# Tuning a minibinder against a GIY-YIG nuclease family protein

The starting design was a helical minibinder of 93 residues, modelled against a GIY-YIG nuclease family protein from Paenibacillus elgii.

Target: MSSNNKRYVVYAYELQDGYYYVGQTDNMDQRKKEHGTKKGASWTDIHKPISDPIIIYKDIASLYKTLQLETKITLQYMKKYGWRNVRGGKFSNTDDEVLFNKLFEYQKNNVLEFVIERPTNVPEEHRPPSYSGVNKSDEKLDVFNNLDFETGQWAKNSTYGSFNGSTSTLDRLEKFNCLEVAKKWYEKNHTKCRDIIFDEVVQRFEKLKSDKLKRLKDQDVK

Starting binder: DELKDLMELFVSLMDPNMSEEEAVETGYMLYLLLSNDDLKEVMRIYKKDNPDAFDFDLDFDDDTDPEIVASMLAVILPDLAFNEDIDDLFRRR

This is the structural model for those sequences.
């Protein structure tokens, strides 16, 4: 793997009419020229910046960490300013109903520090009956009022089809023959795979699986 | 659909308690198994629901930094697990 010498920032814009955008870049000077135009984010094209961006984090070497911080800061801004007024990170869709659906799915496996309600412009027949401002994660907020994106607070479930439940994910991982899936892909596609020692990839799969099962078992004294 | 199956495998390996290093290494393993055309397809599928994802519009080619791709894949994989439309997205190929 080649080294990444880029330095990343996480920044926020205040936009027209009380809106906000949270972003990341390795070239803030260029990105500033793009925001407020069609070359920037859709959100900053709709709601123009009213000031220079605030730099929240800088000199970050890891893109992965930068992307996690971007989403963490986006969620913090949503808590402070109202989720409908903020976009950024993995929550960049400009349509409020689409953003609501993403936040709703996100909270199935992650703690939100704010309450979401489906936008009032959504037809009544599409609203969940039990969604009256108290979502199923409120008790978790009382007990676990910390959101930590540095370690990755993402889905425990993948039983989308067969991957969308947390218990389904564990059951699937125990049953799933990771080697067989990867081997079928490699046998058919090896001429287009990158320079690789396939046995090394298989060893990494088995280690990841073993480590995940150990973590789940330890938490499972639950 | 073989690409879908491979993506689902890697989604199942992701874990919210992984270290940053483990997550990026998982993304790198997927990168090693995909062609540039496969990477373009994965990104196209992801961007249907995430049009402003990443500040970075690359044609994935041989000059693309592998660490950037691995980091992007490490972010994409858990997010695909949350997307109730992953089967639908891959079906529309």
């Amino acid at each position: 793997m080649s080294s990444n010498n880029k330095r990343y920032v996480v920044y926020a814009y205040e936009l027209q009419d009380g809106y906000y955008y949270v972003g990341q870049t390795d070239n803030m000077d260029q990105r500033k020229k793009e925001h407020g135009t069609k070359k920037g984010a859709s959100w900053t094209d709709i709601h123009k910046p009213i000031s220079d961006p605030i730099i929240i984090y800088k000199d970050i070497a890891s893109l992965y960490k930068t992307l996690q911080l971007e989403t963490k800061i986006t969620l913090q801004y949503m808590k402070k300013y109202g989720w409908r007024n903020v976009r950024g990170g993995k929550f960049s869709n400009t349509d409020d109903e689409v953003l609501f659906n993403k936040l709703f799915e996100y909270q199935k496996n992650n703690v939100l520090e704010f309450v979401i309600e489906r936008p009032t412009n959504v037809p009544e027949e599409h609203r969940p009956p039990s969604y009256s401002g108290v979502n199923k994660s409120d008790e978790k907020l009382d007990v676990f009022n910390n959101l930590d994106f540095e370690t990755g607070q993402w889905a425990k479930n993948s039983t989308y089809g067969s991957f969308n439940g947390s218990t389904s994910t564990l059951d699937r991982l125990e049953k799933f023959n990771c080697l067989e899936v990867a081997k079928k892909w490699y046998e058919k596609n090896h001429t287009k795979c990158r320079d690789i020692i396939f046995d090394e990839v298989v060893q990494r799969f088995e280690k990841l699986k073993s480590d995940k099962l150990k973590r789940l078992k330890d938490q499972d004294v639950k | 659909d073989e690409l879908k199956d491979l993506m689902e495998l890697f989604v199942s390996l992701m874990d919210p308690n992984m270290s940053e290093e483990e997550a990026v290494e998982t993304g790198y393993m997927l990168y090693l198994l995909l062609s540039n055309d496969d990477l373009k397809e994965v990104m196209r599928i992801y961007k249907k629901d995430n049009p402003d994802a990443f500040d970075f519009d690359l044609d994935f080619d041989d000059d693309t930094d592998p660490e950037i791709v691995a980091s992007m894949l490490a972010v994409i994989l858990p997010d695909l697990a949350f997307n109730e439309d992953i089967d639908d997205l891959f079906r529309r190929r």

The binder's first two helices lay against the target's C-terminal helices, around W185 and F205. Its second and fourth helices met the target's Y64, and a loop reached toward the target's S42. All structures here were computed, and every statement about binding is a prediction from a modelled interface, not a measurement.

## 1. A23→M and Y31→S

A23→M and Y31→S were tried together, and predicted binding dropped. Methionine packed on the target's Y64, as alanine had, but the small serine lost tyrosine's contact with the target's R194. The pose shifted, and the binder's E2 and L3 left the target's W185. The starting design stayed.

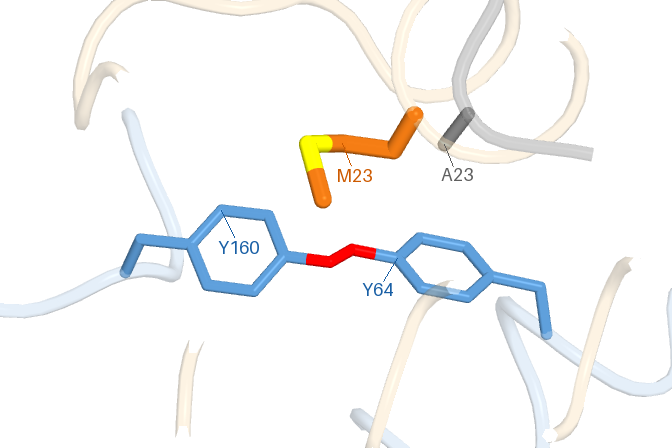
A23→M near the target's Y64 and Y160, with the old side chain gray, the new one orange and target residues blue. In every panel, a dashed line is a polar contact in that particular model; only those that persist from model to model count as bonds in the text.

## 2. F82→Y

With F82→Y installed, the model predicted an equivalent binder. Phenylalanine had packed on the target's Y106, N109 and W154, whereas tyrosine made a backbone hydrogen bond to the target's S137. The exchange brought no clear benefit and was not kept.

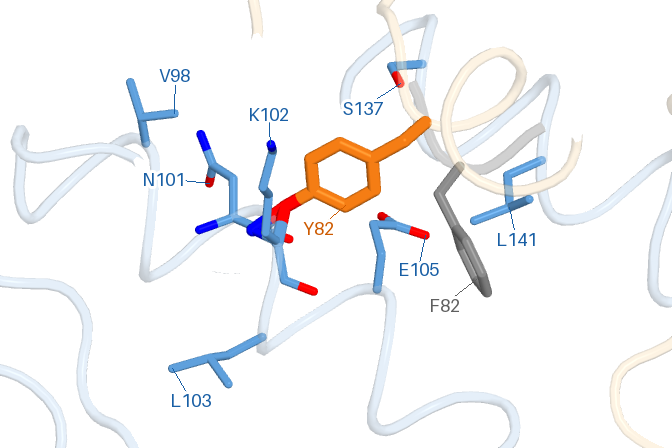
F82→Y among target residues including K102, E105 and S137.

## 3. E2→Y and D52→Y

Once E2→Y and D52→Y were made, the predicted grip was looser than the starting design's. Y2 gave up glutamate's salt bridge to the target's K188. Y52 lost aspartate's hydrogen bonds to the target's S42 and packed on its S92 and N93 in a shifted pose. Either polar loss could have mattered, and both mutations were dropped.

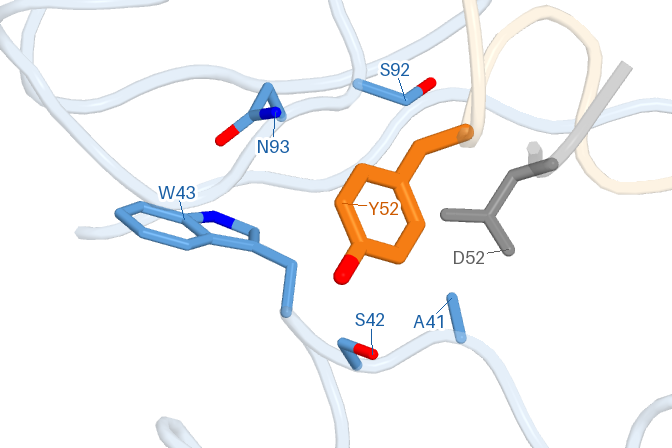
D52→Y with the target's A41, S42, S92 and N93.

## 4. I86→L and D87→E

After I86→L and D87→E, the binder was expected to bind about as before. Neither position touched the target steadily before or after, which probably explains why these conservative mutations mattered little. Neither was kept.

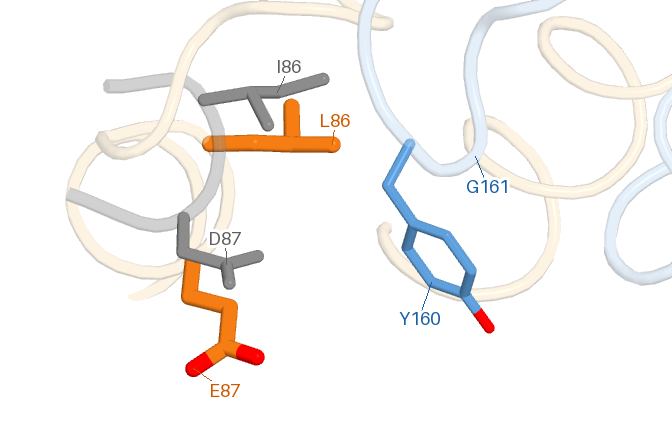
I86→L and D87→E near the target's Y160 and G161.

## 5. D49→E and D52→V

When D49→E and D52→V were modelled, the design came out far behind the starting one. E49 kept a backbone hydrogen bond to the target's K102 but lost the one to N93. Valine, whose side chain cannot hydrogen-bond, left the target's S42 for S92 and N93, and the pose shifted. The echo of design 3 suggested that D52 anchored this loop, though it was never mutated alone. The pair was discarded.

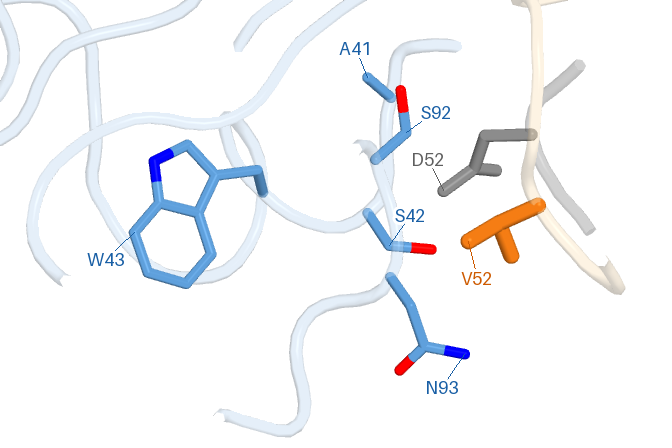
D52→V with the target's A41, S42, S92 and N93.

## 6. T26→I and I68→E

T26→I and I68→E were tried together, and predicted binding rose. Isoleucine packed on the target's L208, which threonine had only grazed. E68 preserved packing on the target's K6 and L63 while adding a salt bridge to K6 and a hydrogen bond to Y8, despite the like charge of the target's D26 nearby. The pose also shifted. Either mutation could have helped, and the pair became the best design so far.

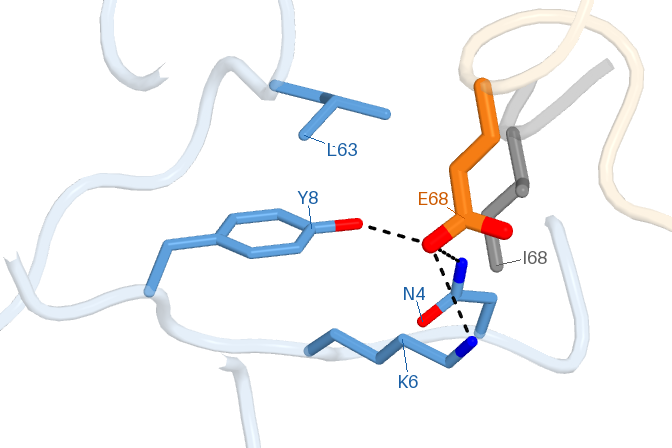
I68→E with the target's N4, K6, Y8 and L63.

## 7. L33→F

With L33→F installed, the model predicted a weaker binder than design 6. Leucine had packed on the target's W185, and the larger ring also reached A182, I196, F198 and V201. However, the binder's D15 and E22 lost their salt bridges to the target's K212. Extra bulk may have disturbed the fit elsewhere, so more local contact need not mean a better interface. Leucine stayed.

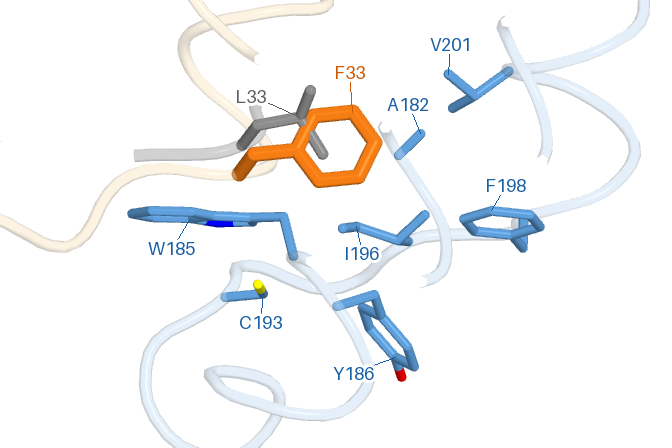
L33→F among target residues including W185, I196, F198 and V201.

## 8. L9→V and I26→Q

Once L9→V and I26→Q were made, the predicted grip was looser than that of the best design so far. Valine retained leucine's packing on the target's C178 and V181 and added F205. Glutamine still met the target's L208, though a polar amide may suit that greasy partner less well. The binder's E22 lost its salt bridge to the target's K212. The contacts did not clearly assign blame, and neither mutation was kept.

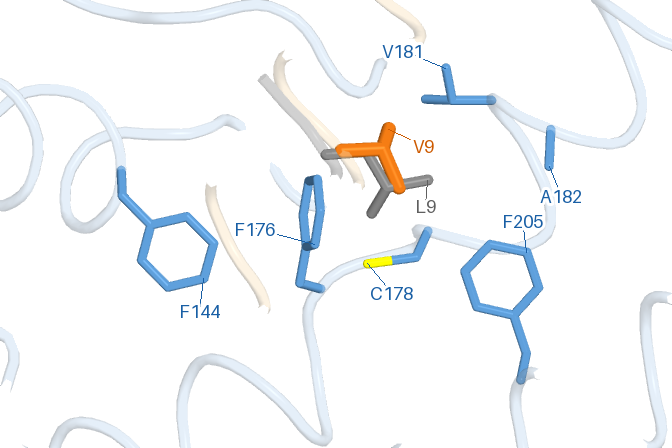
L9→V with target residues including C178, V181 and F205.

## 9. L9→E

After L9→E, the binder was expected to bind more tightly than design 6. Leucine had only packed on the target's C178 and V181. Glutamate packed on the target's L179 and V181 and hydrogen-bonded to the backbone of E180, V181 and A182. These residues begin a helix, where exposed amide groups welcome a negative charge, so glutamate probably acted as a cap. This became the best design so far.

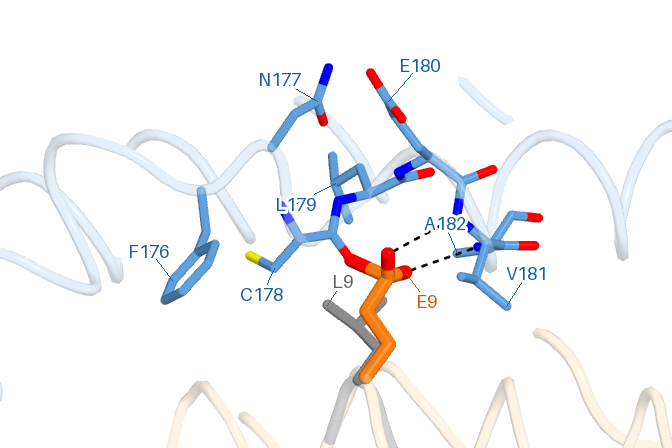
L9→E beside the target's L179, E180, V181 and A182.

## 10. S12→L and E20→Y

When S12→L and E20→Y were modelled, the design fell far behind design 9. L12 packed on the target's F176 but lost serine's backbone hydrogen bond to R172. Y20 traded a hydrogen bond to the target's S62 for contacts with K65, F149 and G152. The pose shifted, and the binder's E9 lost its bonds to the target's E180 and V181, which may have outweighed the new packing. Both mutations were dropped.

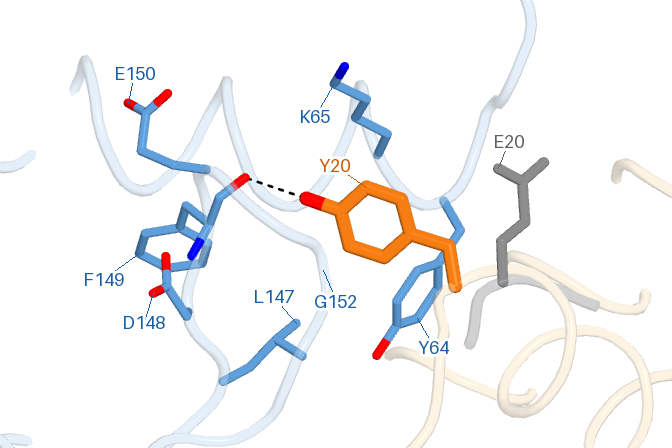
E20→Y with target residues including Y64, K65, F149 and G152.

## 11. E9→T and Y31→R

E9→T and Y31→R were tried together, and predicted binding dropped. The short, uncharged threonine packed on the target's C178 and V181 without capping the helix. Arginine replaced tyrosine against the target's R194, bringing positive charges together, and the pose shifted. Both changes were plausible costs, and design 9 stayed.

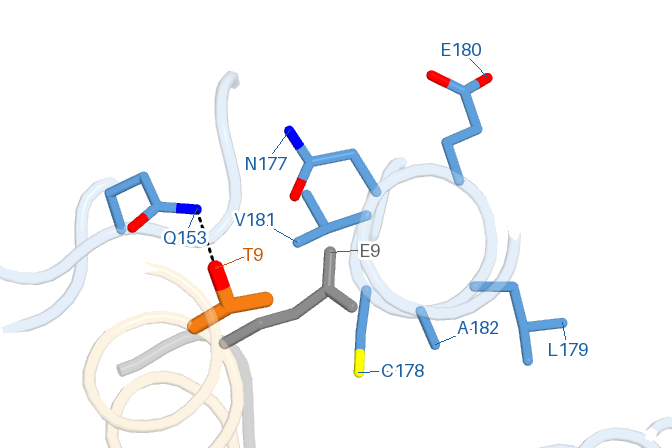
E9→T beside the target's C178, E180, V181 and A182.

## 12. D49→T and N50→W

With D49→T and N50→W installed, the model predicted an inferior binder to design 9. T49 lost the backbone hydrogen bond to the target's N93, and W50 replaced a hydrogen bond to the target's K102 with packing on K90 and K102. The binder's D52 also lost its bond to the backbone of the target's S42. Bulk seemed a poor substitute for this polar network, and the pair was discarded.

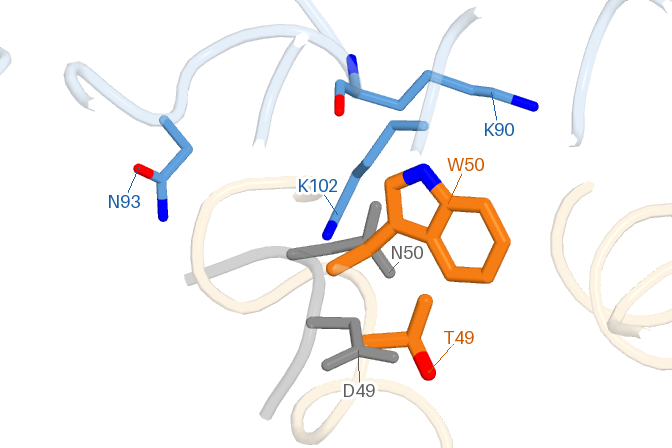
N50→W and D49→T with the target's K90, N93 and K102.

## 13. E9→L and E25→L

Once E9→L and E25→L were made, the predicted grip was far looser than that of the best design so far. In a shifted pose, L9 lost the cap and had no steady target contact. L25 only brushed the target's R204, with which glutamate had formed a salt bridge. Design 9 suggested that restoring L9 explained some of the loss, but the share due to L25 was unclear. Both glutamates stayed.

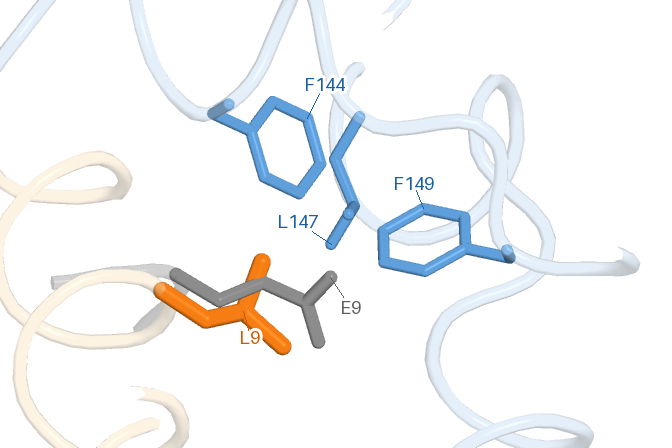
E9→L, with the old binder laid onto the new pose, near the target's F144, L147 and F149.

## 14. D65→Q and P78→E

After D65→Q and P78→E, the binder was expected to bind more tightly than design 9. Aspartate had hardly touched the target's S3, whereas glutamine packed on N4. Proline had made no steady contact, but E78 hydrogen-bonded to the target's Y64 and Q68 and packed on Y64. Removing proline may also have relaxed the binder's fourth helix. The mutations shared the credit and were carried forward in the best design so far.

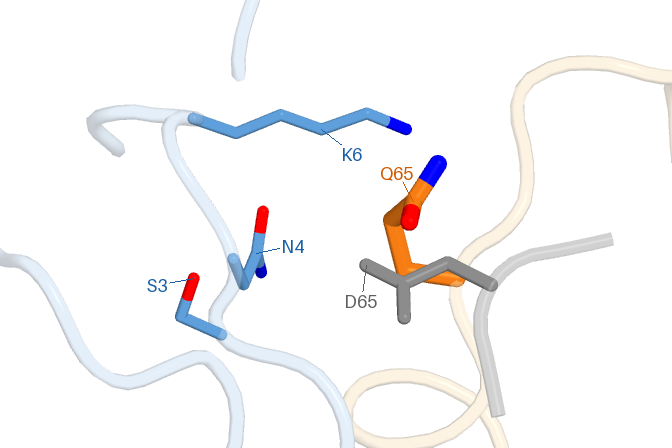
D65→Q with the target's S3, N4 and K6.

## 15. E68→L and F82→I

When E68→L and F82→I were modelled, the design came out behind design 14. Leucine kept packing on the target's L63 but lost the salt bridge to K6 and the hydrogen bond to Y8. I82 preserved phenylalanine's contacts with the target's N109 and F163. That made position 68 the likelier cause, without isolating it. Neither mutation was kept.

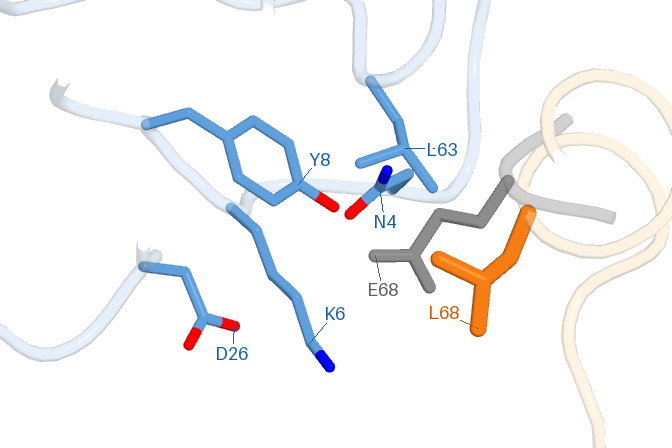
E68→L with the target's K6, Y8, D26 and L63.

## 16. L13→Q

L13→Q was tried, and predicted binding held about steady. Glutamine retained leucine's packing on the target's F205 and its backbone hydrogen bond to K212, and swapped packing on F176 for a hydrogen bond to that residue's backbone. The trade looked roughly even, so leucine stayed.

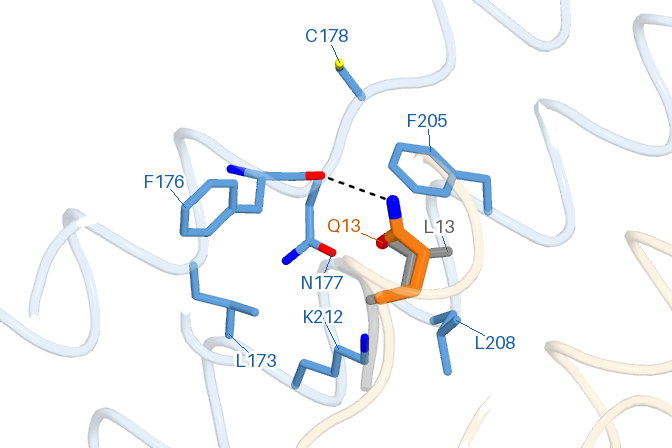
L13→Q with target residues including F176, F205 and K212.

## What the predictions favor

Design 14 was the best overall, carrying L9→E, T26→I, D65→Q, I68→E and P78→E. Its modelled interface was confident, and it was predicted to bind far better than the starting design.

Final binder: DELKDLMEEFVSLMDPNMSEEEAVEIGYMLYLLLSNDDLKEVMRIYKKDNPDAFDFDLDFDDDTQPEEVASMLAVILEDLAFNEDIDDLFRRR

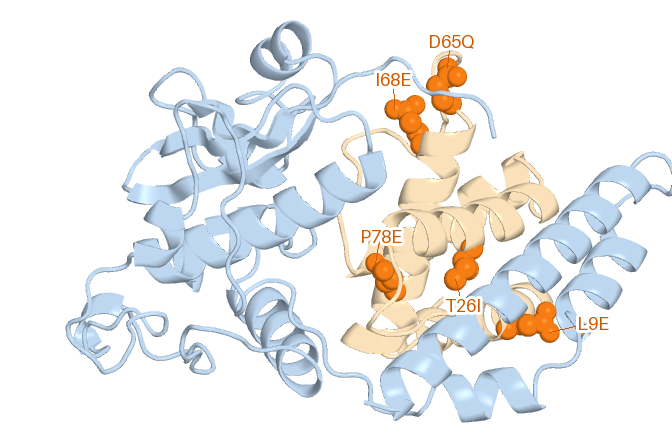
The final complex, with the target pale blue, the binder pale orange and the side chains that differ from the start as orange spheres.

The predictions favored well-placed acidic side chains on the binder. The clearest was E9, capping the target helix that begins at E180. Support from paired mutations pointed to E68 against the target's K6 and Y8, E78 against its Y64 and Q68, and E25 against its R204. Small polar residues at binder positions 49, 50 and 52 suited the target's N93, K102 and S42.

Moderate hydrophobic side chains supplied packing, with the binder's I26 on the target's L208 and its L33 against F198 and V201. Binder position 13 tolerated glutamine, position 82 tyrosine, and positions 86 and 87 conservative swaps. The predictions argued against enlarging L33 to phenylalanine, trading polar anchors for hydrophobic bulk, or making changes that pulled E9 off its helix cap.